Biochemist: The target is the DUF306 domain-containing protein from Arenimonas sp. SCN 70-307.

Target sequence: MEPEAAESADGNAGAGAADAPAWQGVTWQIIEAGGAAVPEGSPASIEFNIEGQVTGNSGCNRFTGGYVAEGDGLTFQPIAGTRMMCPPEAMAVETAVFAVLQGQARVSVDADGRLVVEGAGGTLVAVPAN

Starting minibinder: GIYIEANPYEFRFYIPKDEPLSLEEVKKLFFYAYKLFYPKLSDKYIKELIKNYKHSKEEEGDNIVWIFRLIAQ

Structural biologist: Every structure and binding outcome here is a computed prediction, with no measured affinity behind it.

Biochemist: The first round makes L36E in the binder's first helix. Is it worth pursuing for binding?

Structural biologist: No, it is predicted to bind worse. Leu36 lies against the target's Arg62, Phe63 and Thr64. Glutamate keeps the Thr64 contact, forms a salt bridge with Arg62 and hydrogen-bonds to Gln53 and Thr55, but it leaves Phe63. The binder's Phe37 also loses the target's Thr82. The polar bonds apparently cannot repay the lost packing and the cost of stripping water from a charge.

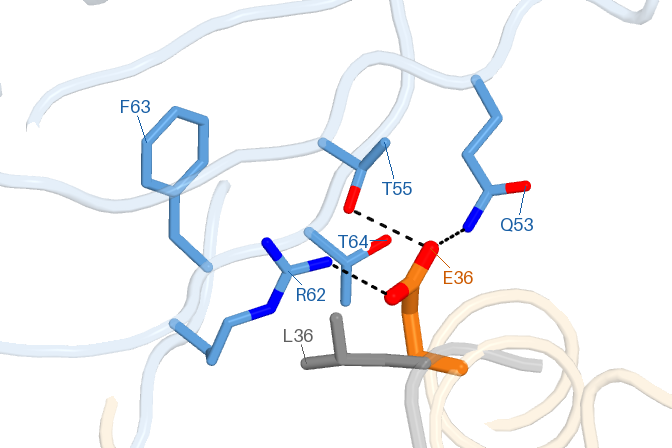
L36E near the target's Gln53, Thr55, Arg62, Phe63 and Thr64, with the old side chain gray, the new one orange and target residues blue. Each close-up shows one of several predicted models, with close polar atoms joined by dashes; some don't hold up in repeat predictions, and the text doesn't count them.

Biochemist: I need a binder at least as good as the baseline, our best design so far. Does combining I2V, K28E and A33G clear that bar?

Structural biologist: No, it is predicted to fall short. In the binder's first strand, Val2 preserves isoleucine's contact with the target's Ala80 and its backbone hydrogen bond to Gly81. In the first helix, Lys28 hydrogen-bonds to the target's Gln77, which glutamate only grazes. Gly33, like alanine, hardly reaches the target's Thr64, and glycine tends to loosen helices. Either helix edit could be responsible, but none of the three is isolated.

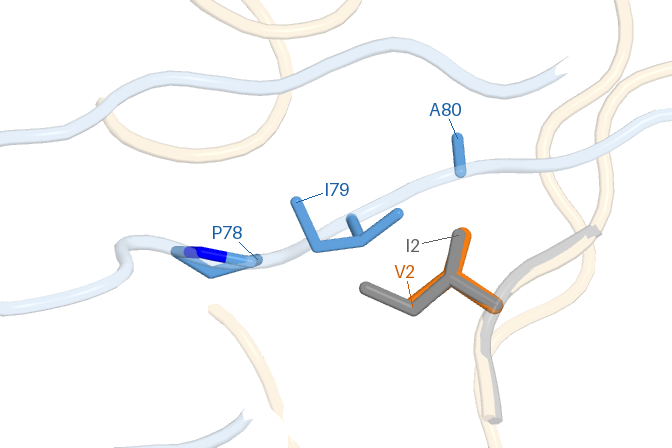
I2V with the target's Pro78, Ile79 and Ala80.

Biochemist: How does L21N, in a binder loop, change affinity?

Structural biologist: It probably lowers it. Leu21 rests on the target's Pro78, and with asparagine no reliable bound arrangement emerges. Proline's hydrocarbon ring likely suits a nonpolar partner better than a short amide.

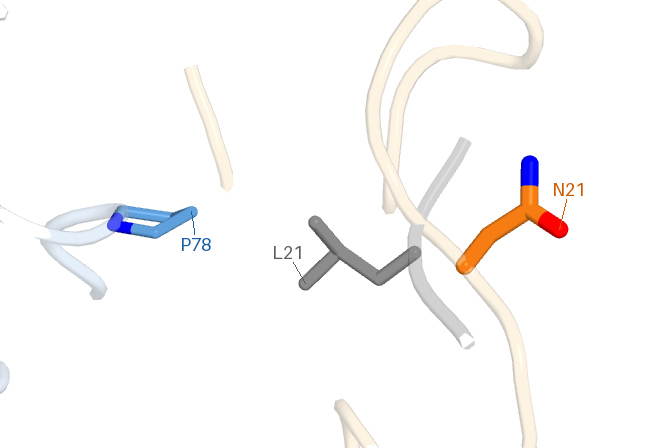
L21N beside the target's Pro78.

Biochemist: Is the I4V variant, edited in the first strand, predicted to be the better binder?

Structural biologist: Yes, it is predicted better and becomes the baseline. Valine gives up isoleucine's packing on the target's Gly81 but retains the backbone hydrogen bond to it and the contact with Ala80. The binder's Phe13 and Leu29 now reach Ala80 too. The smaller side chain may let its neighbours settle closer, although Leu29 also gains that contact in the first two rounds without an overall benefit.

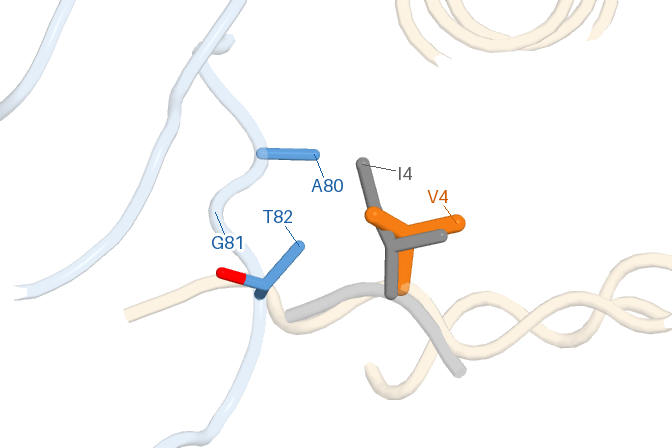
I4V with the target's Ala80, Gly81 and Thr82.

Biochemist: Would Y32F, in the first helix, be a gain or a loss for binding?

Structural biologist: Neither, by prediction, so the baseline keeps tyrosine. Both rings cover the target's Gln53, Thr64, Gly65 and Gly66, where the glycines leave room for a flat side chain. A backbone hydrogen bond with Gln53 persists. Tyrosine's bond to the backbone of the target's Gly52 disappears, suggesting that the hydroxyl adds little.

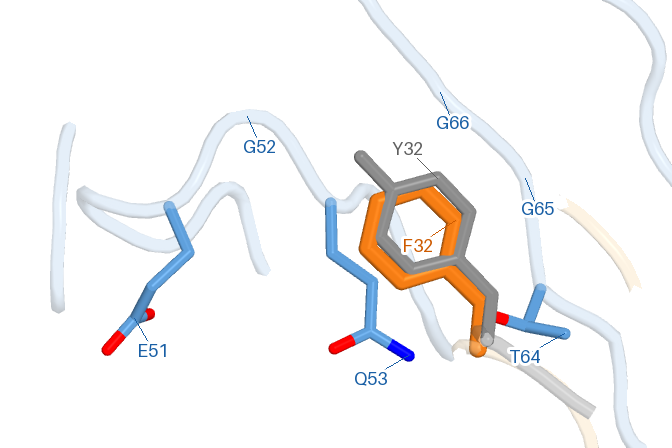
Y32F with the target's Gly52, Gln53, Thr64, Gly65 and Gly66.

Biochemist: Is the loop edit S22T worth pursuing?

Structural biologist: Yes, it is predicted to bind better, and it joins I4V in the baseline. Neither serine nor threonine touches the target consistently, so the contacts don't explain the gain.

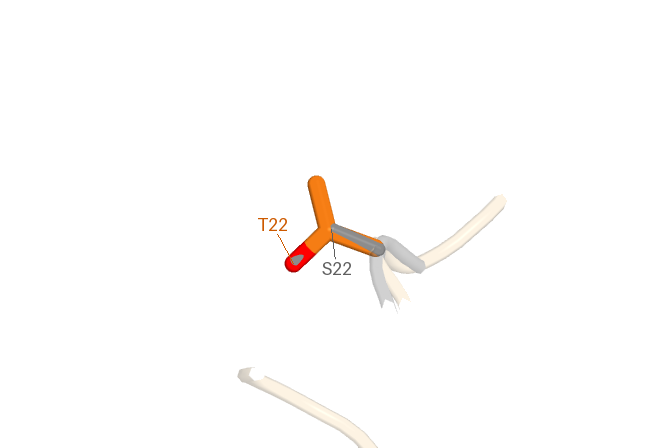
S22T, with the old binder laid onto the new pose and no target residue close enough to draw.

Biochemist: Does Y3N, in the first strand, at least match the baseline?

Structural biologist: No, it is predicted to fall far short. Tyr3 lies against the target's Arg83, while the asparagine variant cannot be placed on the target with confidence. An aromatic ring offers arginine a broad surface, and tyrosine favors strands more than asparagine does. Both properties may matter.

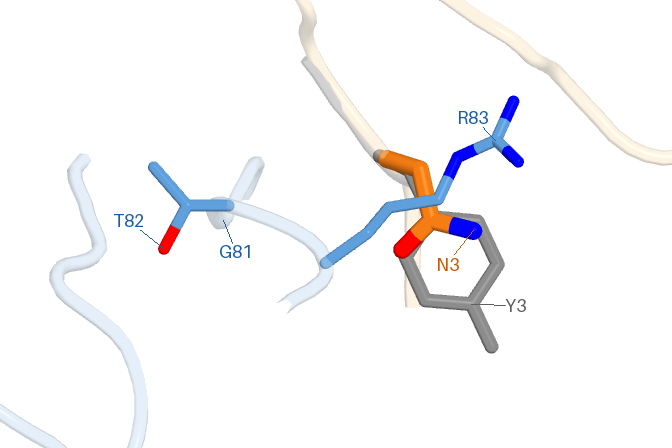
Y3N with the target's Gly81, Thr82 and Arg83.

Biochemist: How does L36E change affinity now that the baseline carries Val4 and Thr22?

Structural biologist: It probably lowers it sharply. Here Leu36 contacts the target's Arg62, Phe63 and Thr64 and has a backbone hydrogen bond with Arg62. With glutamate the binding mode is uncertain, so even the earlier salt bridge cannot be assumed.

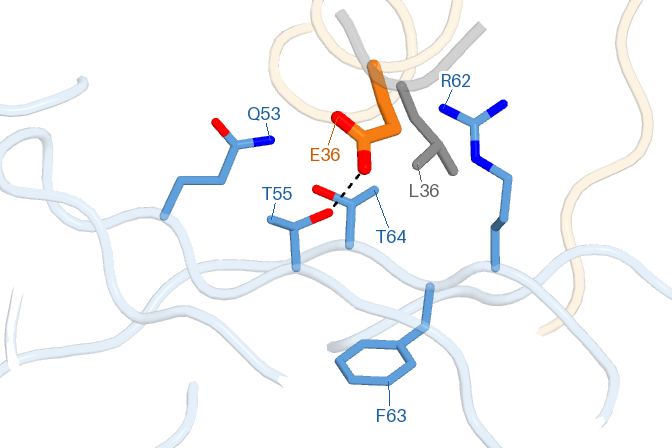
L36E with the target's Gln53, Thr55, Arg62, Phe63 and Thr64.

Biochemist: Suppose L36E comes with D43S in the second helix and K57V in the third strand. Is that predicted to be the better binder?

Structural biologist: No, it is predicted worse. Glu36 pairs with the target's Arg62 and touches Thr64 but again misses Phe63. The binder's Tyr32 trades the target's Thr64 for Glu51 and Gly52, and its Lys35 loses a hydrogen bond to Gln53.

Asp43 sits near the target's Glu51, a like charge, and serine replaces that repulsion with a hydrogen bond. Position 57 has no lasting target contact either way. The loss is milder than with L36E alone, so the added edits may compensate in part.

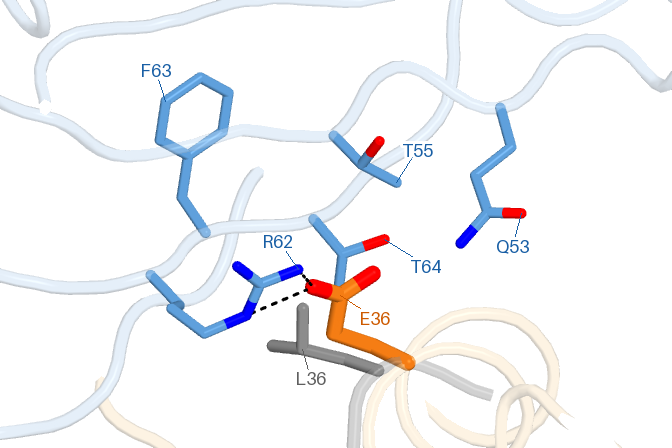
L36E, one of this round's edits, with the target's Gln53, Thr55, Arg62, Phe63 and Thr64.

Biochemist: Would Y32F and D43S, together with K47R in the second helix, be a gain or a loss?

Structural biologist: A large predicted gain, and all three enter the baseline. Ser43 again hydrogen-bonds to the target's Glu51, and Arg47 forms a salt bridge with that glutamate where lysine had no stable contact. Phe32 keeps the ring's earlier packing and adds the target's Gly52. Elsewhere, the binder's Glu5 pairs with the target's Arg83, while its Lys35 loses the Gln53 hydrogen bond.

Since Y32F alone was neutral, better charge matching around Glu51 is a plausible explanation, but no single edit can take the credit.

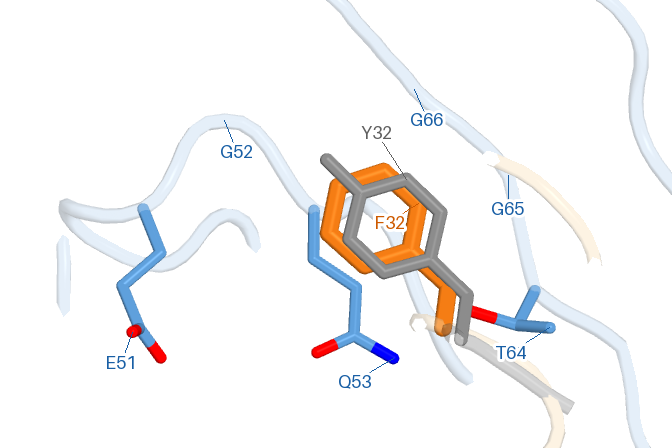
Y32F, one of this round's edits, with the target's Glu51, Gly52, Gln53, Thr64, Gly65 and Gly66.

Biochemist: Is a variant with L21Q in the loop and L29F and F32S in the first helix worth pursuing?

Structural biologist: No, it is predicted to bind much worse, with no dependable placement on the target. In the baseline, Leu21 touches the target's Pro78, Leu29 spans Pro78, Ile79 and Ala80, and Phe32 covers the patch around Gly65. Glutamine adds polarity, phenylalanine may crowd leucine's site, and serine removes the ring. Their effects cannot be separated.

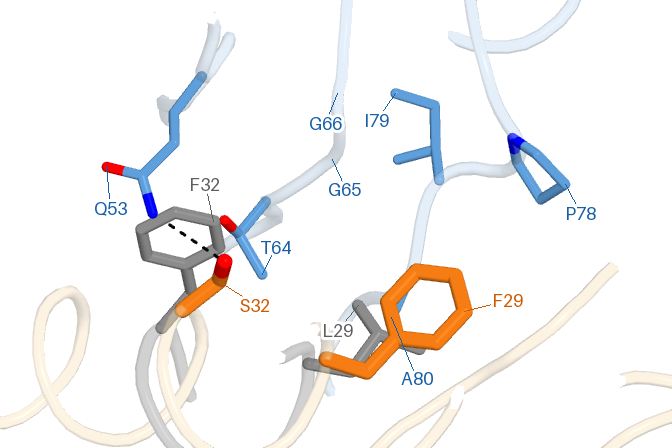
F32S and L29F with the target's Gln53, Thr64, Gly65, Gly66, Pro78, Ile79 and Ala80.

Biochemist: Does V4F hold its own against the baseline?

Structural biologist: No, it is predicted to fall short. Phenylalanine keeps the Ala80 contact and backbone bond, and adds packing on the target's Gly81 and Thr82. However, the binder's Phe13 leaves Ala80, and the salt bridges from its Glu5 and Arg47 vanish. With valine also ahead of isoleucine, extra bulk here seems to displace useful contacts elsewhere.

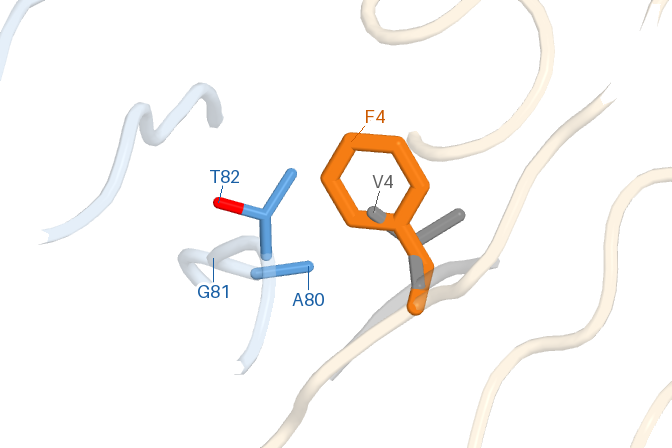
V4F with the target's Ala80, Gly81 and Thr82.

Biochemist: How does L36I change affinity?

Structural biologist: It probably lowers it greatly. Isoleucine touches the target's Thr64 and has a backbone hydrogen bond with Arg62, but loses leucine's packing on Arg62 and Phe63. The binder's Phe37 picks up the target's Thr82 without rescuing the design. Being nonpolar appears insufficient: isoleucine branches closer to the backbone, which may spoil the fit and suits a helix less well.

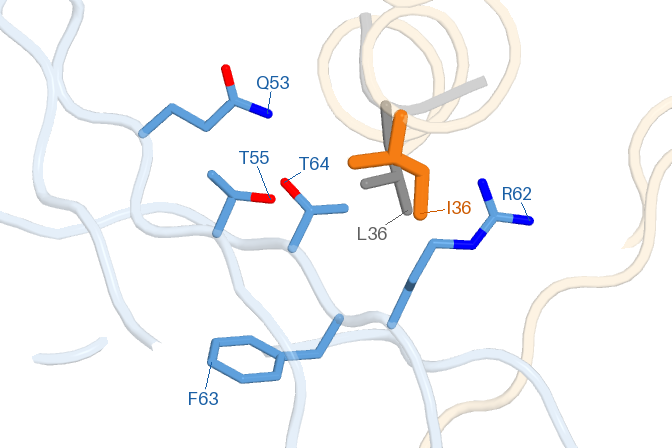
L36I with the target's Gln53, Thr55, Arg62, Phe63 and Thr64.

Biochemist: Is a variant combining Y3M, E5M and A33M predicted to be the better binder?

Structural biologist: No, it is predicted far worse, and its position on the target is unresolved. In the baseline, Tyr3 both lies against and hydrogen-bonds to the target's Arg83, and Glu5 forms a salt bridge with it. Methionine supplies neither ring nor charge. Ala33 only brushes the target's Thr64, so a longer side chain might crowd that spot. Losing Arg83's partners would fit the Y3N result, though the edits are not isolated.

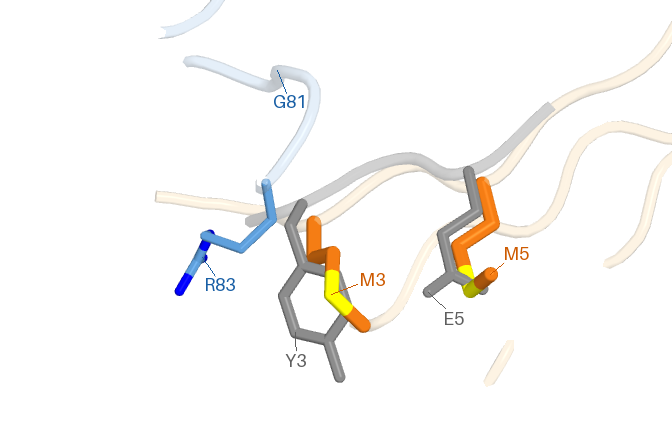
Y3M and E5M with the target's Gly81 and Arg83.

Biochemist: Would L36Q be a gain or a loss?

Structural biologist: A large predicted loss. Glutamine still contacts the target's Arg62 and Thr64, but swaps packing on Phe63 for a hydrogen bond to its backbone. The binder's Phe32 also loses Thr64. Whether charged, nonpolar or neutral and polar, no replacement shows leucine's packing on Phe63, which suggests that its particular shape matters.

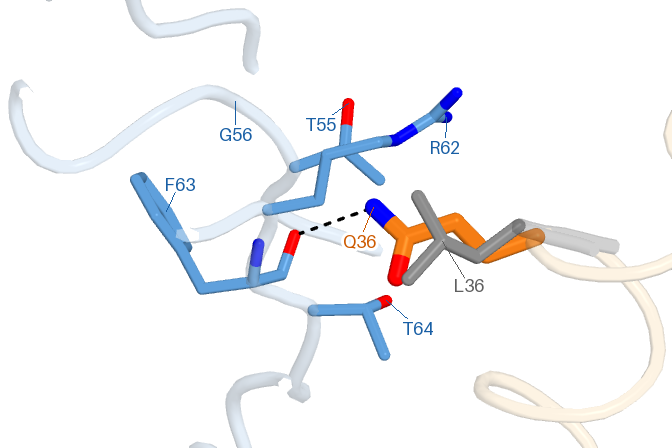
L36Q with the target's Thr55, Gly56, Arg62, Phe63 and Thr64.

Biochemist: Is R47P worth pursuing?

Structural biologist: No, it is predicted to bind far worse. Proline cannot make arginine's salt bridge with the target's Glu51, and the binder's Phe13 and Leu29 both come off the target's Ala80. Proline also disrupts helices, so the penalty may reflect distortion as well as the missing charge.

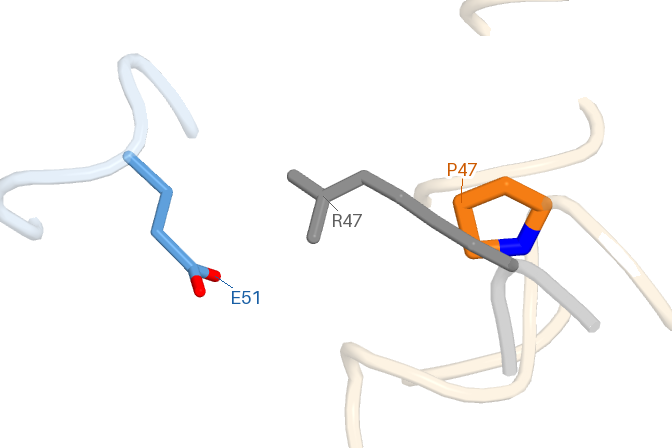
R47P with the target's Glu51.

Biochemist: Is F13Y, in the second strand, at least as good as the baseline?

Structural biologist: No, it is predicted to fall well short. Phe13 sits against the target's Ala80, and the tyrosine variant yields no trustworthy complex. The added hydroxyl may lack room or a hydrogen-bond partner in this nonpolar spot.

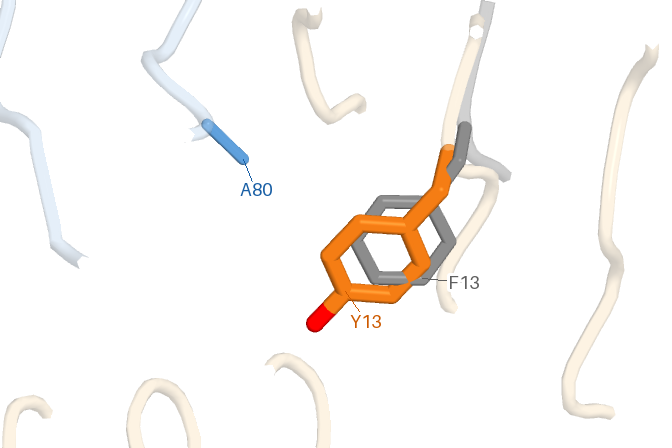
F13Y beside the target's Ala80.

Biochemist: Which design comes out best overall?

Structural biologist: The one carrying I4V, S22T, Y32F, D43S and K47R. It is predicted to bind far better than the start, and its interface is modelled with confidence.

Final sequence: GIYVEANPYEFRFYIPKDEPLTLEEVKKLFFFAYKLFYPKLSSKYIRELIKNYKHSKEEEGDNIVWIFRLIAQ

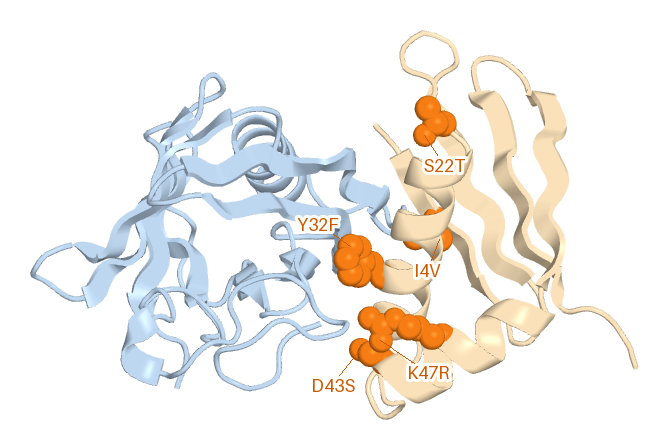
The final complex, with the target pale blue, the binder pale orange and side chains that differ from the start as orange spheres.

Biochemist: What does this target want from a binder?

Structural biologist: The predictions favor a strand whose Ile2 and Val4 hydrogen-bond through the backbone to the target's Gly81. Nonpolar binder residues cover the neighbouring stretch from Pro78 to Ala80, notably compact Val4, Phe13, Leu21 and Leu29. Binder position 32 suits an aromatic ring over the target's Gly65 and Gly66, and position 36 prefers leucine against Arg62, Phe63 and Thr64.

Around those patches, the favored design matches the target's polar groups: Tyr3 and Glu5 meet Arg83, Lys28 meets Gln77, and Lys35, Ser43 and Arg47 meet Glu51. Thr22 helps for reasons the contacts don't reveal.

The predictions argue against bulk at binder position 4, a hydroxyl on Phe13, polar replacements for Leu21, losing the ring at 3, proline at 47 and every substitution tried at 36. An acidic residue facing the target's Glu51 is probably best avoided too.